# Minibinder design against an Eggerthellaceae response regulator

The target is a response regulator transcription factor from Eggerthellaceae, possibly a single domain of it.

Target sequence: SRRGHRRVRQPPCARWWSAPKAPTPPVPPEKARAGRFKRACEQVANRYLLSKKETEVLFLLAKGRNAAYIQEQLYISEGTARTHMRHIYKKLDIHTQQELMDLVETANGE

Starting binder sequence: MSLEEQKREVMEANVDWVMENSTSPADGLRVLREEASEMPPEELDPSMYLEMKKMILEKYAQQ

In silico complex, binder last:
């Protein structure tokens, strides 16, 4: 058959869409964390008065991305990426990417 | 991106920083000097430095 049953047949496969089988509580944690992470980055950018470009770079740095990835994603040169990183570090009064990630994590708990 | 475009992009990012962090032309040139001291030599040559000074003074003159 087949079994063709296909118990899977058709039209109302609504059971798969509405049945709370399972996963109701297992919220997709990646989406929930992504939303809070983005908000935390925005809070940092607003608190420390980062420019629009600096905010875009902050987001990638806070994810742990390196300068090469930032260059590719934002379509900017290496020198420009390093310039934005230096200015971000000055505004946040930090010296390393780890400190930046820690700062964002602190805002994430707020 | 060509080398000239890359240099222009770097200059504009630094000039924007200077304008954001200074209140007069003289203050702007002082901020630029601080930025230049923190840039690796391969990212800044004398012609870029002179051009940034010119860009800063021009922006203040337009205010």
């Amino acid at each position: 058959s087949r079994r063709g049953h296909r118990r899977v047949r058709q039209p109302p496969c609504a059971r798969w869409w509405s049945a709370p089988k399972a996963p109701t509580p297992p919220v997709p944690p990646e989406k929930a964390r992504a939303g809070r992470f983005k908000r935390a980055c925005e809070q940092v950018a607003n608190r420390y008065l980062l420019s629009k470009k600096e905010t875009e770079v902050l987001f990638l740095l806070a994810k742990g991305r390196n300068a090469a990835y930032i260059q590719e994603q934002l379509y900017i040169s290496e020198g420009t990426a390093r310039t934005h990183m230096r200015h971000i570090y000055k505004k946040l009064d930090i010296h390393t990417q780890q400190e930046l990630m820690d700062l964002v994590e602190t805002a994430n708990g707020e | 991106m060509s080398l000239e475009e890359q240099k222009r992009e770097v200059m504009e990012a630094n000039v924007d920083w200077v304008m954001e962090n200074s209140t007069s032309p003289a203050d702007g040139l002082r901020v630029l000097r601080e930025e230049a001291s923190e840039m690796p030599p391969e990212e800044l040559d004398p012609s870029m430095y002179l051009e940034m000074k010119k860009m800063i003074l021009e922006k203040y003159a337009q205010q």

All structures and binding outcomes here are computer predictions, not measurements.

## Helix 1 and the binder's loop

Trial 1. Following Glu34Arg and Glu43Phe, the complex shows greatly impaired predicted binding. Binder Glu34 has no stable contact with the target, whereas Glu43, in the loop, forms a salt bridge with target Arg82. Phenylalanine cannot replace that charge, but the variant has no reliable pose and neither mutation is isolated. The starting design remains the baseline.

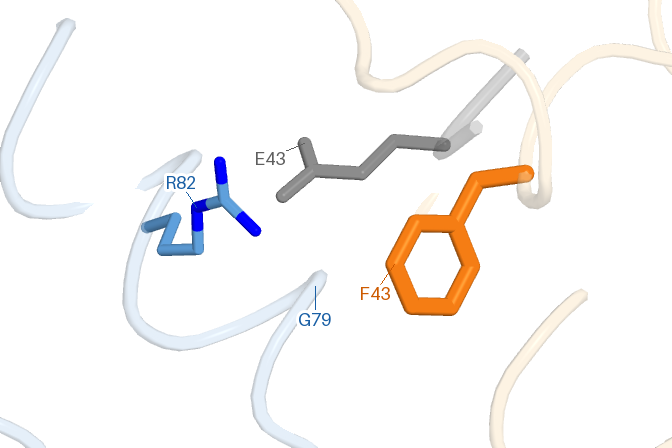
Glu43Phe beside target Gly79 and Arg82, with the old side chain gray, the new one orange and target residues blue. These views use one predicted model apiece and draw its polar contacts as dashes; the description keeps to bonds found in a majority of the models.

Trial 2. As for Ala13His, the binder is predicted to end up binding far worse. The alanine, on helix 1, only grazes target Thr83, His84 and His87. A histidine ring may be too bulky for this space, although the variant cannot be placed on the target with confidence.

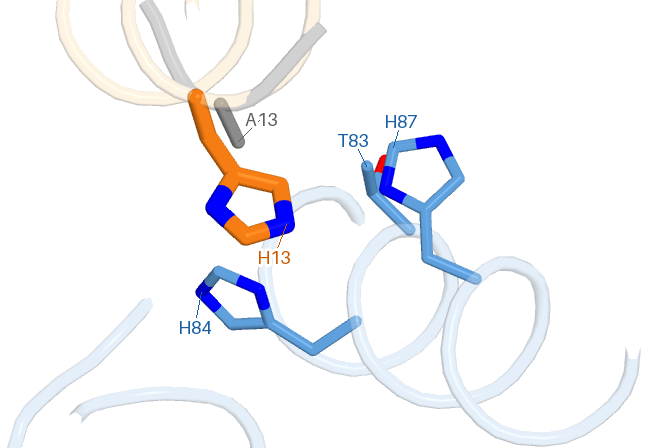
Ala13His laid onto the baseline pose, near target Thr83, His84 and His87.

Trial 3. The predicted affinity with Gln6Tyr and Glu34Asp trails the baseline's by a wide margin. Binder Gln6 rests against target Ser77, while Glu34 has no steady partner. That makes the large aromatic ring the likelier cause, but there is no dependable pose to confirm it.

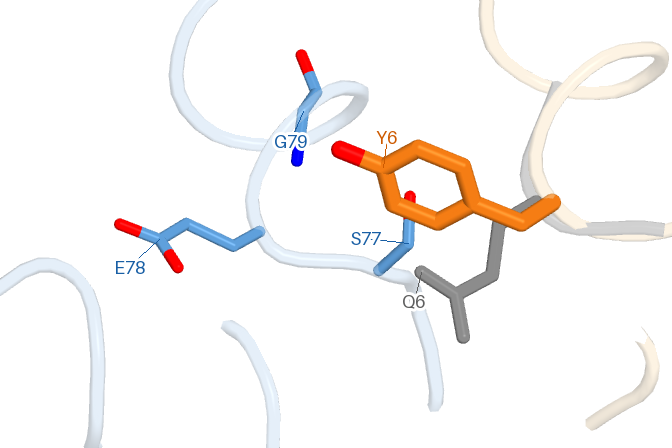
Gln6Tyr laid onto the baseline pose, near target Ser77, Glu78 and Gly79.

Trial 4. If Asp16Tyr and Glu42Gln were made, binding would be expected to improve. On helix 1, the tyrosine lies against target Ser51, where the aspartate makes no lasting contact. Loop position 42 has no steady partner either way. The added packing or the removal of negative charge could contribute, and both mutations enter the baseline.

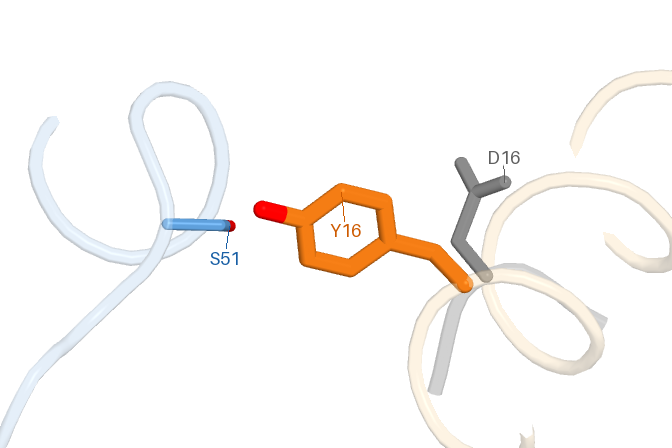
Asp16Tyr beside target Ser51.

Trial 5. Asn14Glu: predicted binding improves over the baseline. The asparagine, on helix 1, hydrogen-bonds to target Arg86. Glutamate forms a salt bridge there instead and also packs against target Thr83, so its charge and extra length both seem to suit the site. Binder Glu9 also regains a hydrogen bond to target Ser77 seen in the starting design. The mutation is kept.

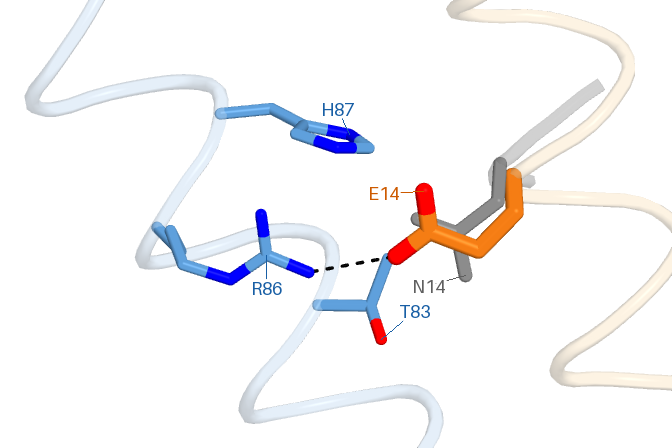
Asn14Glu with target Thr83, Arg86 and His87.

Trial 6. Following Tyr16Asp, the complex shows roughly unchanged predicted binding. This reversal removes the contact with target Ser51, which suggests that the contact matters little, at least once the binder has Glu14. The gain in trial 4 therefore cannot simply be credited to tyrosine. The baseline retains Tyr16.

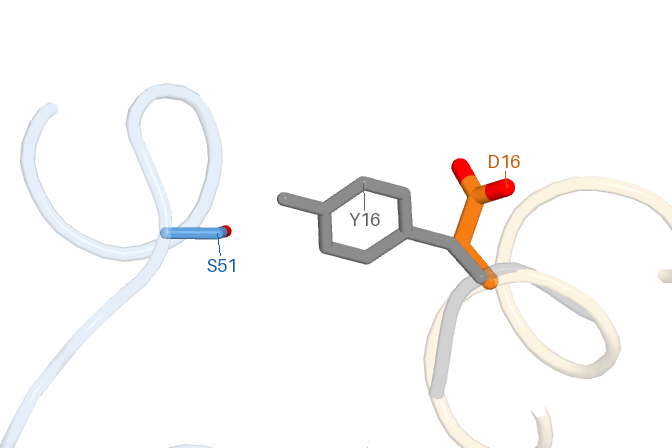
Tyr16Asp beside target Ser51.

## The target's basic stretch, Arg82 to Lys91

Trial 7. As for Glu20Arg, the binder ends up with far worse modelled binding. The helix 1 glutamate forms a salt bridge with target Lys91, despite lying near the like-charged target Glu54. Arginine hydrogen-bonds to the backbone of target Leu49 but puts a positive charge beside Lys91. Turning that attraction into repulsion probably outweighs any relief near Glu54.

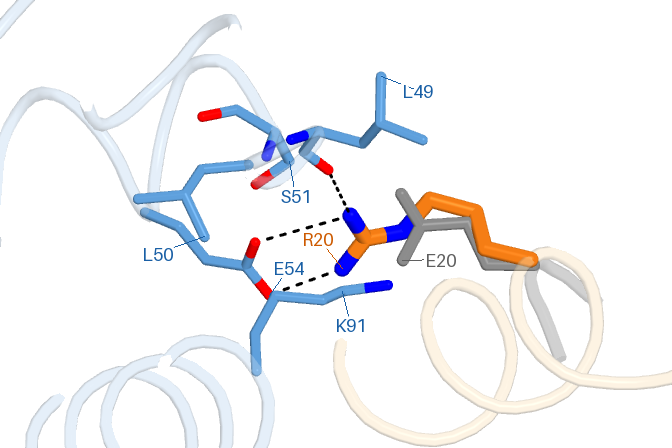
Glu20Arg among target Leu49, Ser51, Glu54 and Lys91.

Trial 8. The computed affinity with Gln6Asn, Glu38His and Glu43Asp falls far below the baseline's. The shorter side chains at binder positions 6 and 43 preserve the packing against target Ser77 and the salt bridge to target Arg82, respectively. On helix 2, however, histidine only brushes target Arg86 and Lys90, with which Glu38 forms salt bridges. That loss is the likeliest cause, though binder Glu9 also stops packing against target Ile76.

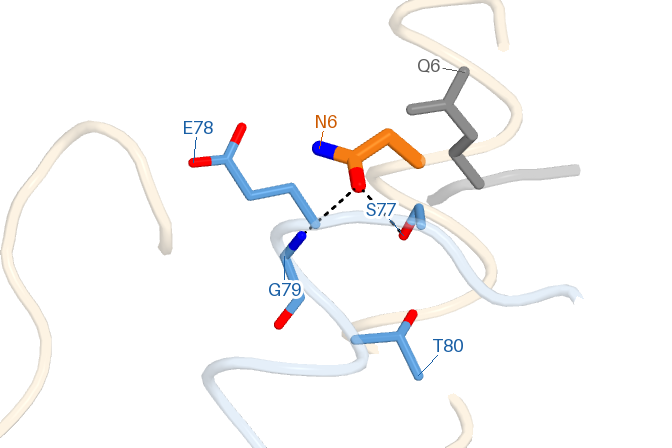
Gln6Asn alongside target Ser77 to Thr80.

Trial 9. If Glu14Leu and Glu20Gln were made, binding would be expected to suffer badly. Leucine still lies against target Thr83 but gives up the salt bridge to Arg86. Glutamine trades the salt bridge with target Lys91 for hydrogen bonds to that lysine and the target's Leu49 backbone. Binder Glu9 again loses its packing against target Ile76. Taken together, the neutral contacts appear to be poor substitutes for charge pairs.

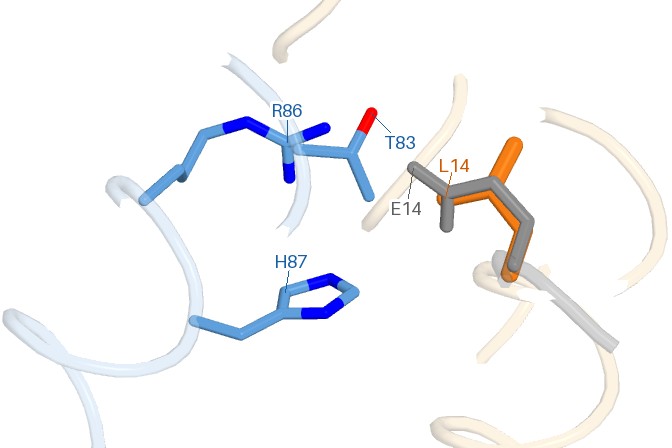
Glu14Leu with target Thr83, Arg86 and His87.

Trial 10. Leu3Lys, Trp17Tyr and Glu43Asp: predicted binding improves over the baseline. Binder position 3 has no steady contact before or after. On helix 1, tyrosine keeps the tryptophan's packing against target His87 and Lys91, though not Lys90. In the loop, aspartate maintains the salt bridge to target Arg82, and binder Gln42 now settles against that arginine too. A closer-fitting loop or the smaller ring may explain the gain, but no mutation is isolated. All three are carried forward.

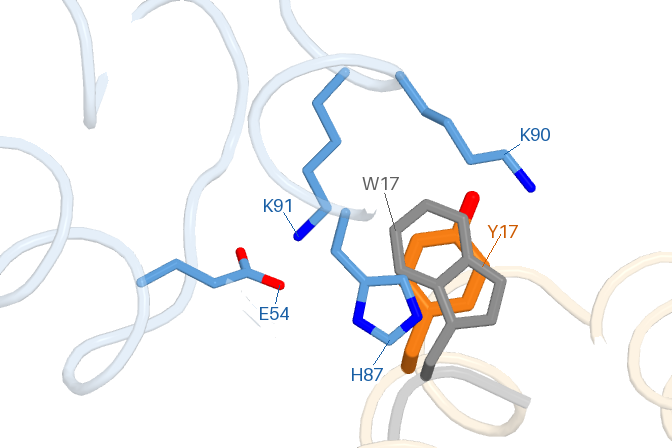
Trp17Tyr among target Glu54, His87, Lys90 and Lys91.

Trial 11. Following Glu20Arg on the new baseline, the complex shows impaired predicted binding. This time the arginine leans on target Ser51, but it again replaces the salt bridge to target Lys91 with neighboring positive charges. The same direction of change in both backgrounds supports a preference for an acid here.

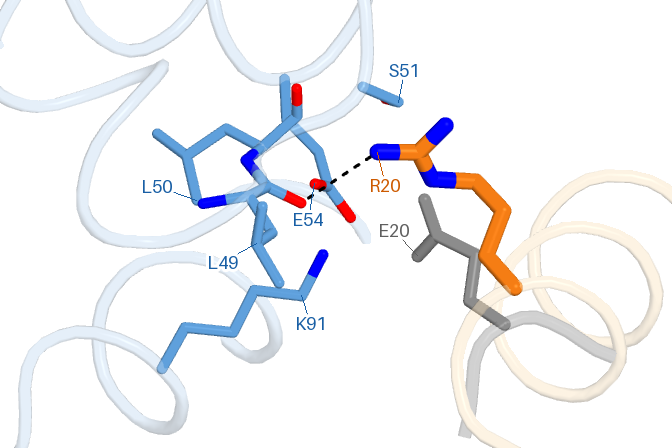
Glu20Arg near target Ser51, Glu54 and Lys91.

Trial 12. As for Glu14Asn with Glu20Met, the binder is predicted to bind worse. In this baseline, binder Glu14 hydrogen-bonds to target His87 as well as engaging Thr83 and Arg86. Asparagine offers only a hydrogen bond to Arg86. Methionine loses the salt bridge to target Lys91 and finds no stable replacement, while binder Gln42 comes away from target Arg82. Either mutation could account for the decline.

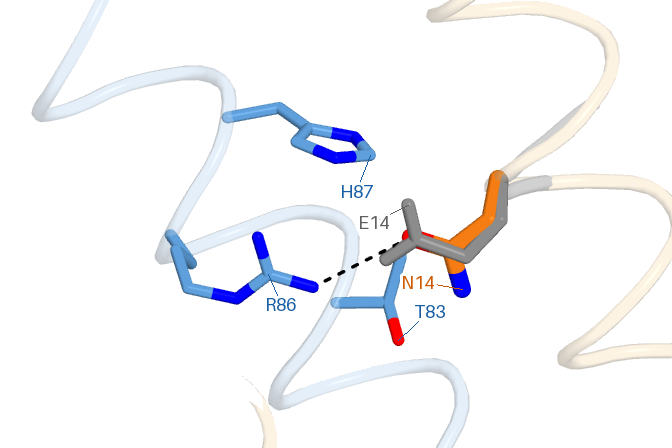
Glu14Asn with target Thr83, Arg86 and His87.

Trial 13. The predicted affinity conferred by Glu14Leu alone lags far behind the baseline's. Packing against target Thr83 survives, but the salt bridge to Arg86 and the hydrogen bond to His87 disappear, as does binder Gln42's contact with target Arg82. Alongside trial 5, this suggests that position 14 depends on polar interactions, ideally from a carboxylate, and that filling the space is not enough.

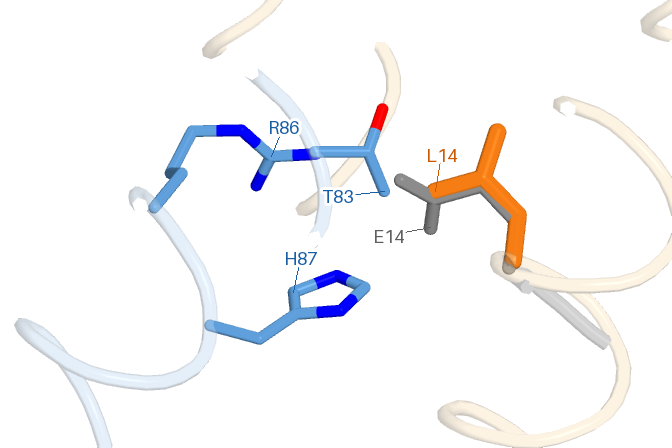
Glu14Leu facing target Thr83, Arg86 and His87.

## Around target Ile76 to His84

Trial 14. If Ala13Glu, Glu20Gln and Glu38Leu were made, binding would be expected to weaken sharply. The new glutamate goes beyond alanine's light touch, packing against target Thr83 and His84 and forming a salt bridge with target Lys53. Meanwhile, binder position 20 keeps only a hydrogen bond to target Lys91, and position 38 still packs against target Lys90 but loses its salt bridges to Arg86 and Lys90. Binder Glu9 also slips off target Ile76. The losses may outweigh the new contacts, or a larger residue at position 13 may itself disturb the fit.

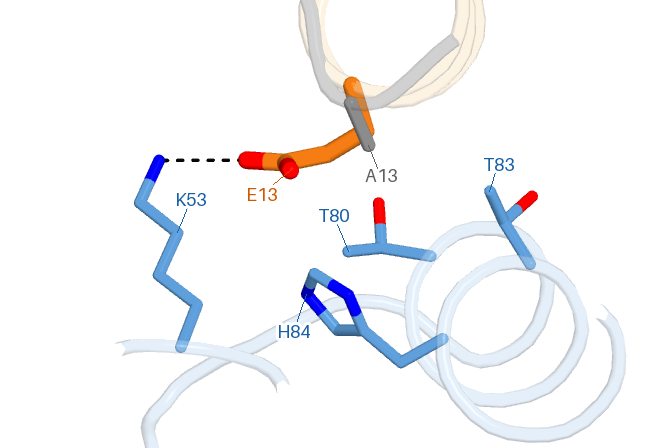
Ala13Glu among target Lys53, Thr80, Thr83 and His84.

Trial 15. Glu9Ser, Glu20Leu and Asp43Tyr: predicted binding deteriorates steeply versus the baseline. Binder Glu9 packs against target Ile76 and Thr80 and hydrogen-bonds to Thr80 and Ser77, including the latter's backbone. Serine is probably too short to do the same. The other mutations remove the acids paired with target Lys91 and Arg82. No trustworthy pose emerges, and the effects cannot be separated.

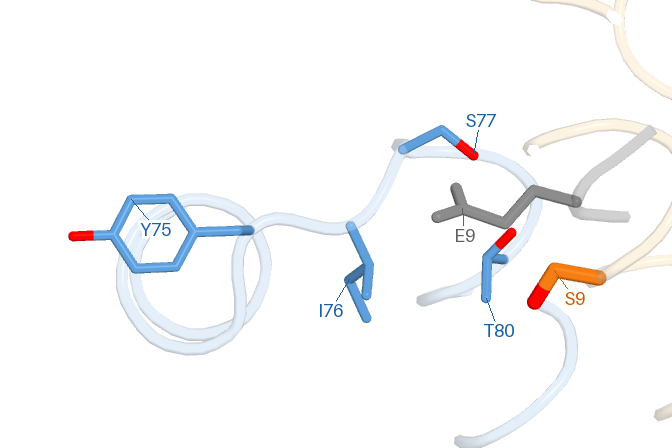
Glu9Ser near target Tyr75, Ile76, Ser77 and Thr80.

Trial 16. Following Glu9Leu and Glu35Leu, the complex shows severely impaired predicted binding. Binder Glu35, on helix 2, forms salt bridges with target Arg86 and Lys90 and a hydrogen bond with His87. Leucine side chains can supply neither these nor binder Glu9's hydrogen bonds. Losing both polar networks plausibly explains why the variant has no well-defined placement.

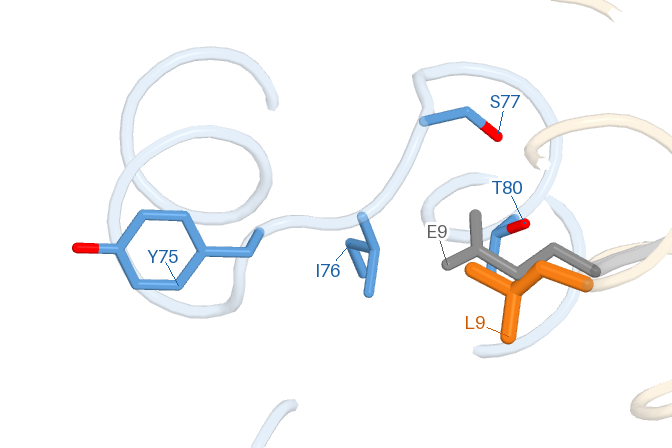
Glu9Leu laid onto the baseline pose, near target Ile76, Ser77 and Thr80.

## Around target Lys90

Trial 17. As for Tyr17Trp, Asp43Glu and Met55Glu, the binder ends up with worse computed binding. Tryptophan restores packing against target Lys90, position 43 keeps its salt bridge to target Arg82, and position 55 on helix 3 has no steady contact either way. Elsewhere, binder Glu14 loses its hydrogen bond to target His87, and binder Glu38 and Gln42 stop packing against target Lys90 and Arg82, respectively. The binder's Tyr17 and Asp43 may thus help nearby residues fit, although Met55Glu could also contribute.

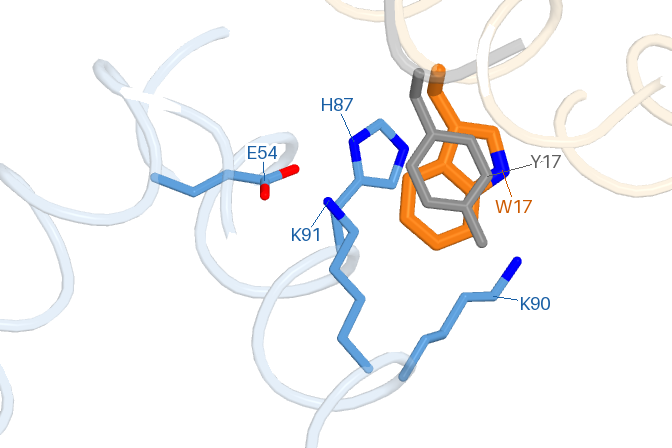
Tyr17Trp among target Glu54, His87, Lys90 and Lys91.

Trial 18. The modelled affinity conferred by Glu38Trp falls far short of the baseline's. Glutamate forms salt bridges with target Arg86 and Lys90 and lies against the lysine, whereas tryptophan merely skims Arg86. Binder Gln42 also loses its contact with target Arg82. Histidine, leucine and tryptophan at position 38 all lack the negative charge, which is probably what this site favors.

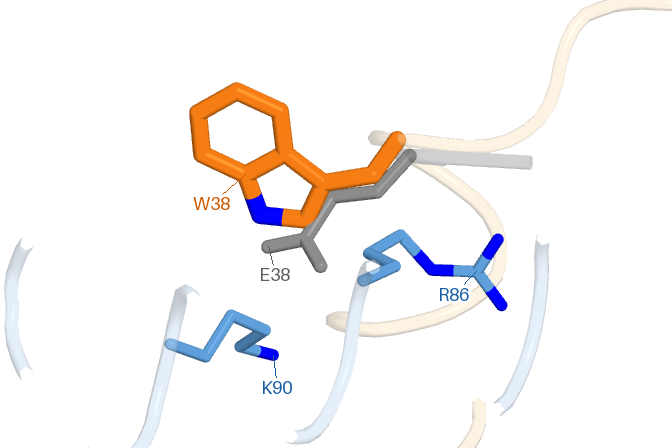
Glu38Trp beside target Arg86 and Lys90.

## The whole interface

The best design is the baseline from trial 10, which is predicted to bind far better than the start. It carries Leu3Lys, Asn14Glu, Asp16Tyr, Trp17Tyr, Glu42Gln and Glu43Asp.

Final binder sequence: MSKEEQKREVMEAEVYYVMENSTSPADGLRVLREEASEMPPQDLDPSMYLEMKKMILEKYAQQ

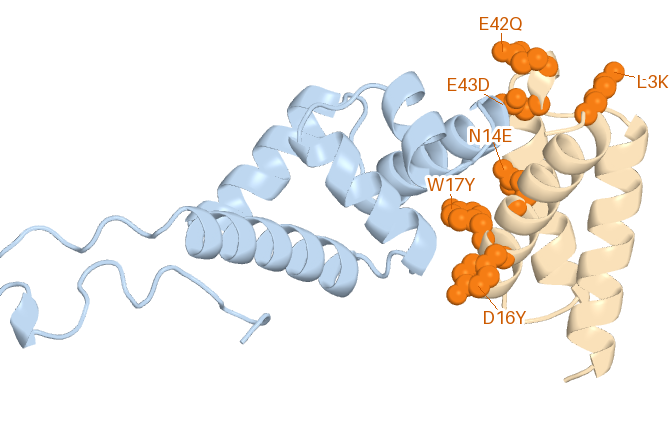
The final complex, with the target pale blue, the binder pale orange and side chains that differ from the start as orange spheres.

The predictions favor a binder that lines the target's basic helix with acids. Binder Glu14 pairs with target Arg86, Glu20 with target Lys91, and Glu38 with target Arg86 and Lys90, and single mutations support each of these choices. Binder Glu35, which shares Arg86 and Lys90, and Glu9, which hydrogen-bonds to target Ser77 and Thr80, also look important, though that evidence comes from combined mutations.

Around these acids, the favored binder has a small Ala13, Gln6 and Val10 against target Ser77 and Gly79, an aromatic Tyr17 against target His87 and Lys91, and Gln42 with the short, acidic Asp43 at target Arg82. Binder position 16 appears tolerant.

The predictions disfavor a positive charge at binder position 20, a bulky residue at 13, and neutral or hydrophobic replacements for the salt-bridging acids, even when those replacements keep some packing or add hydrogen bonds.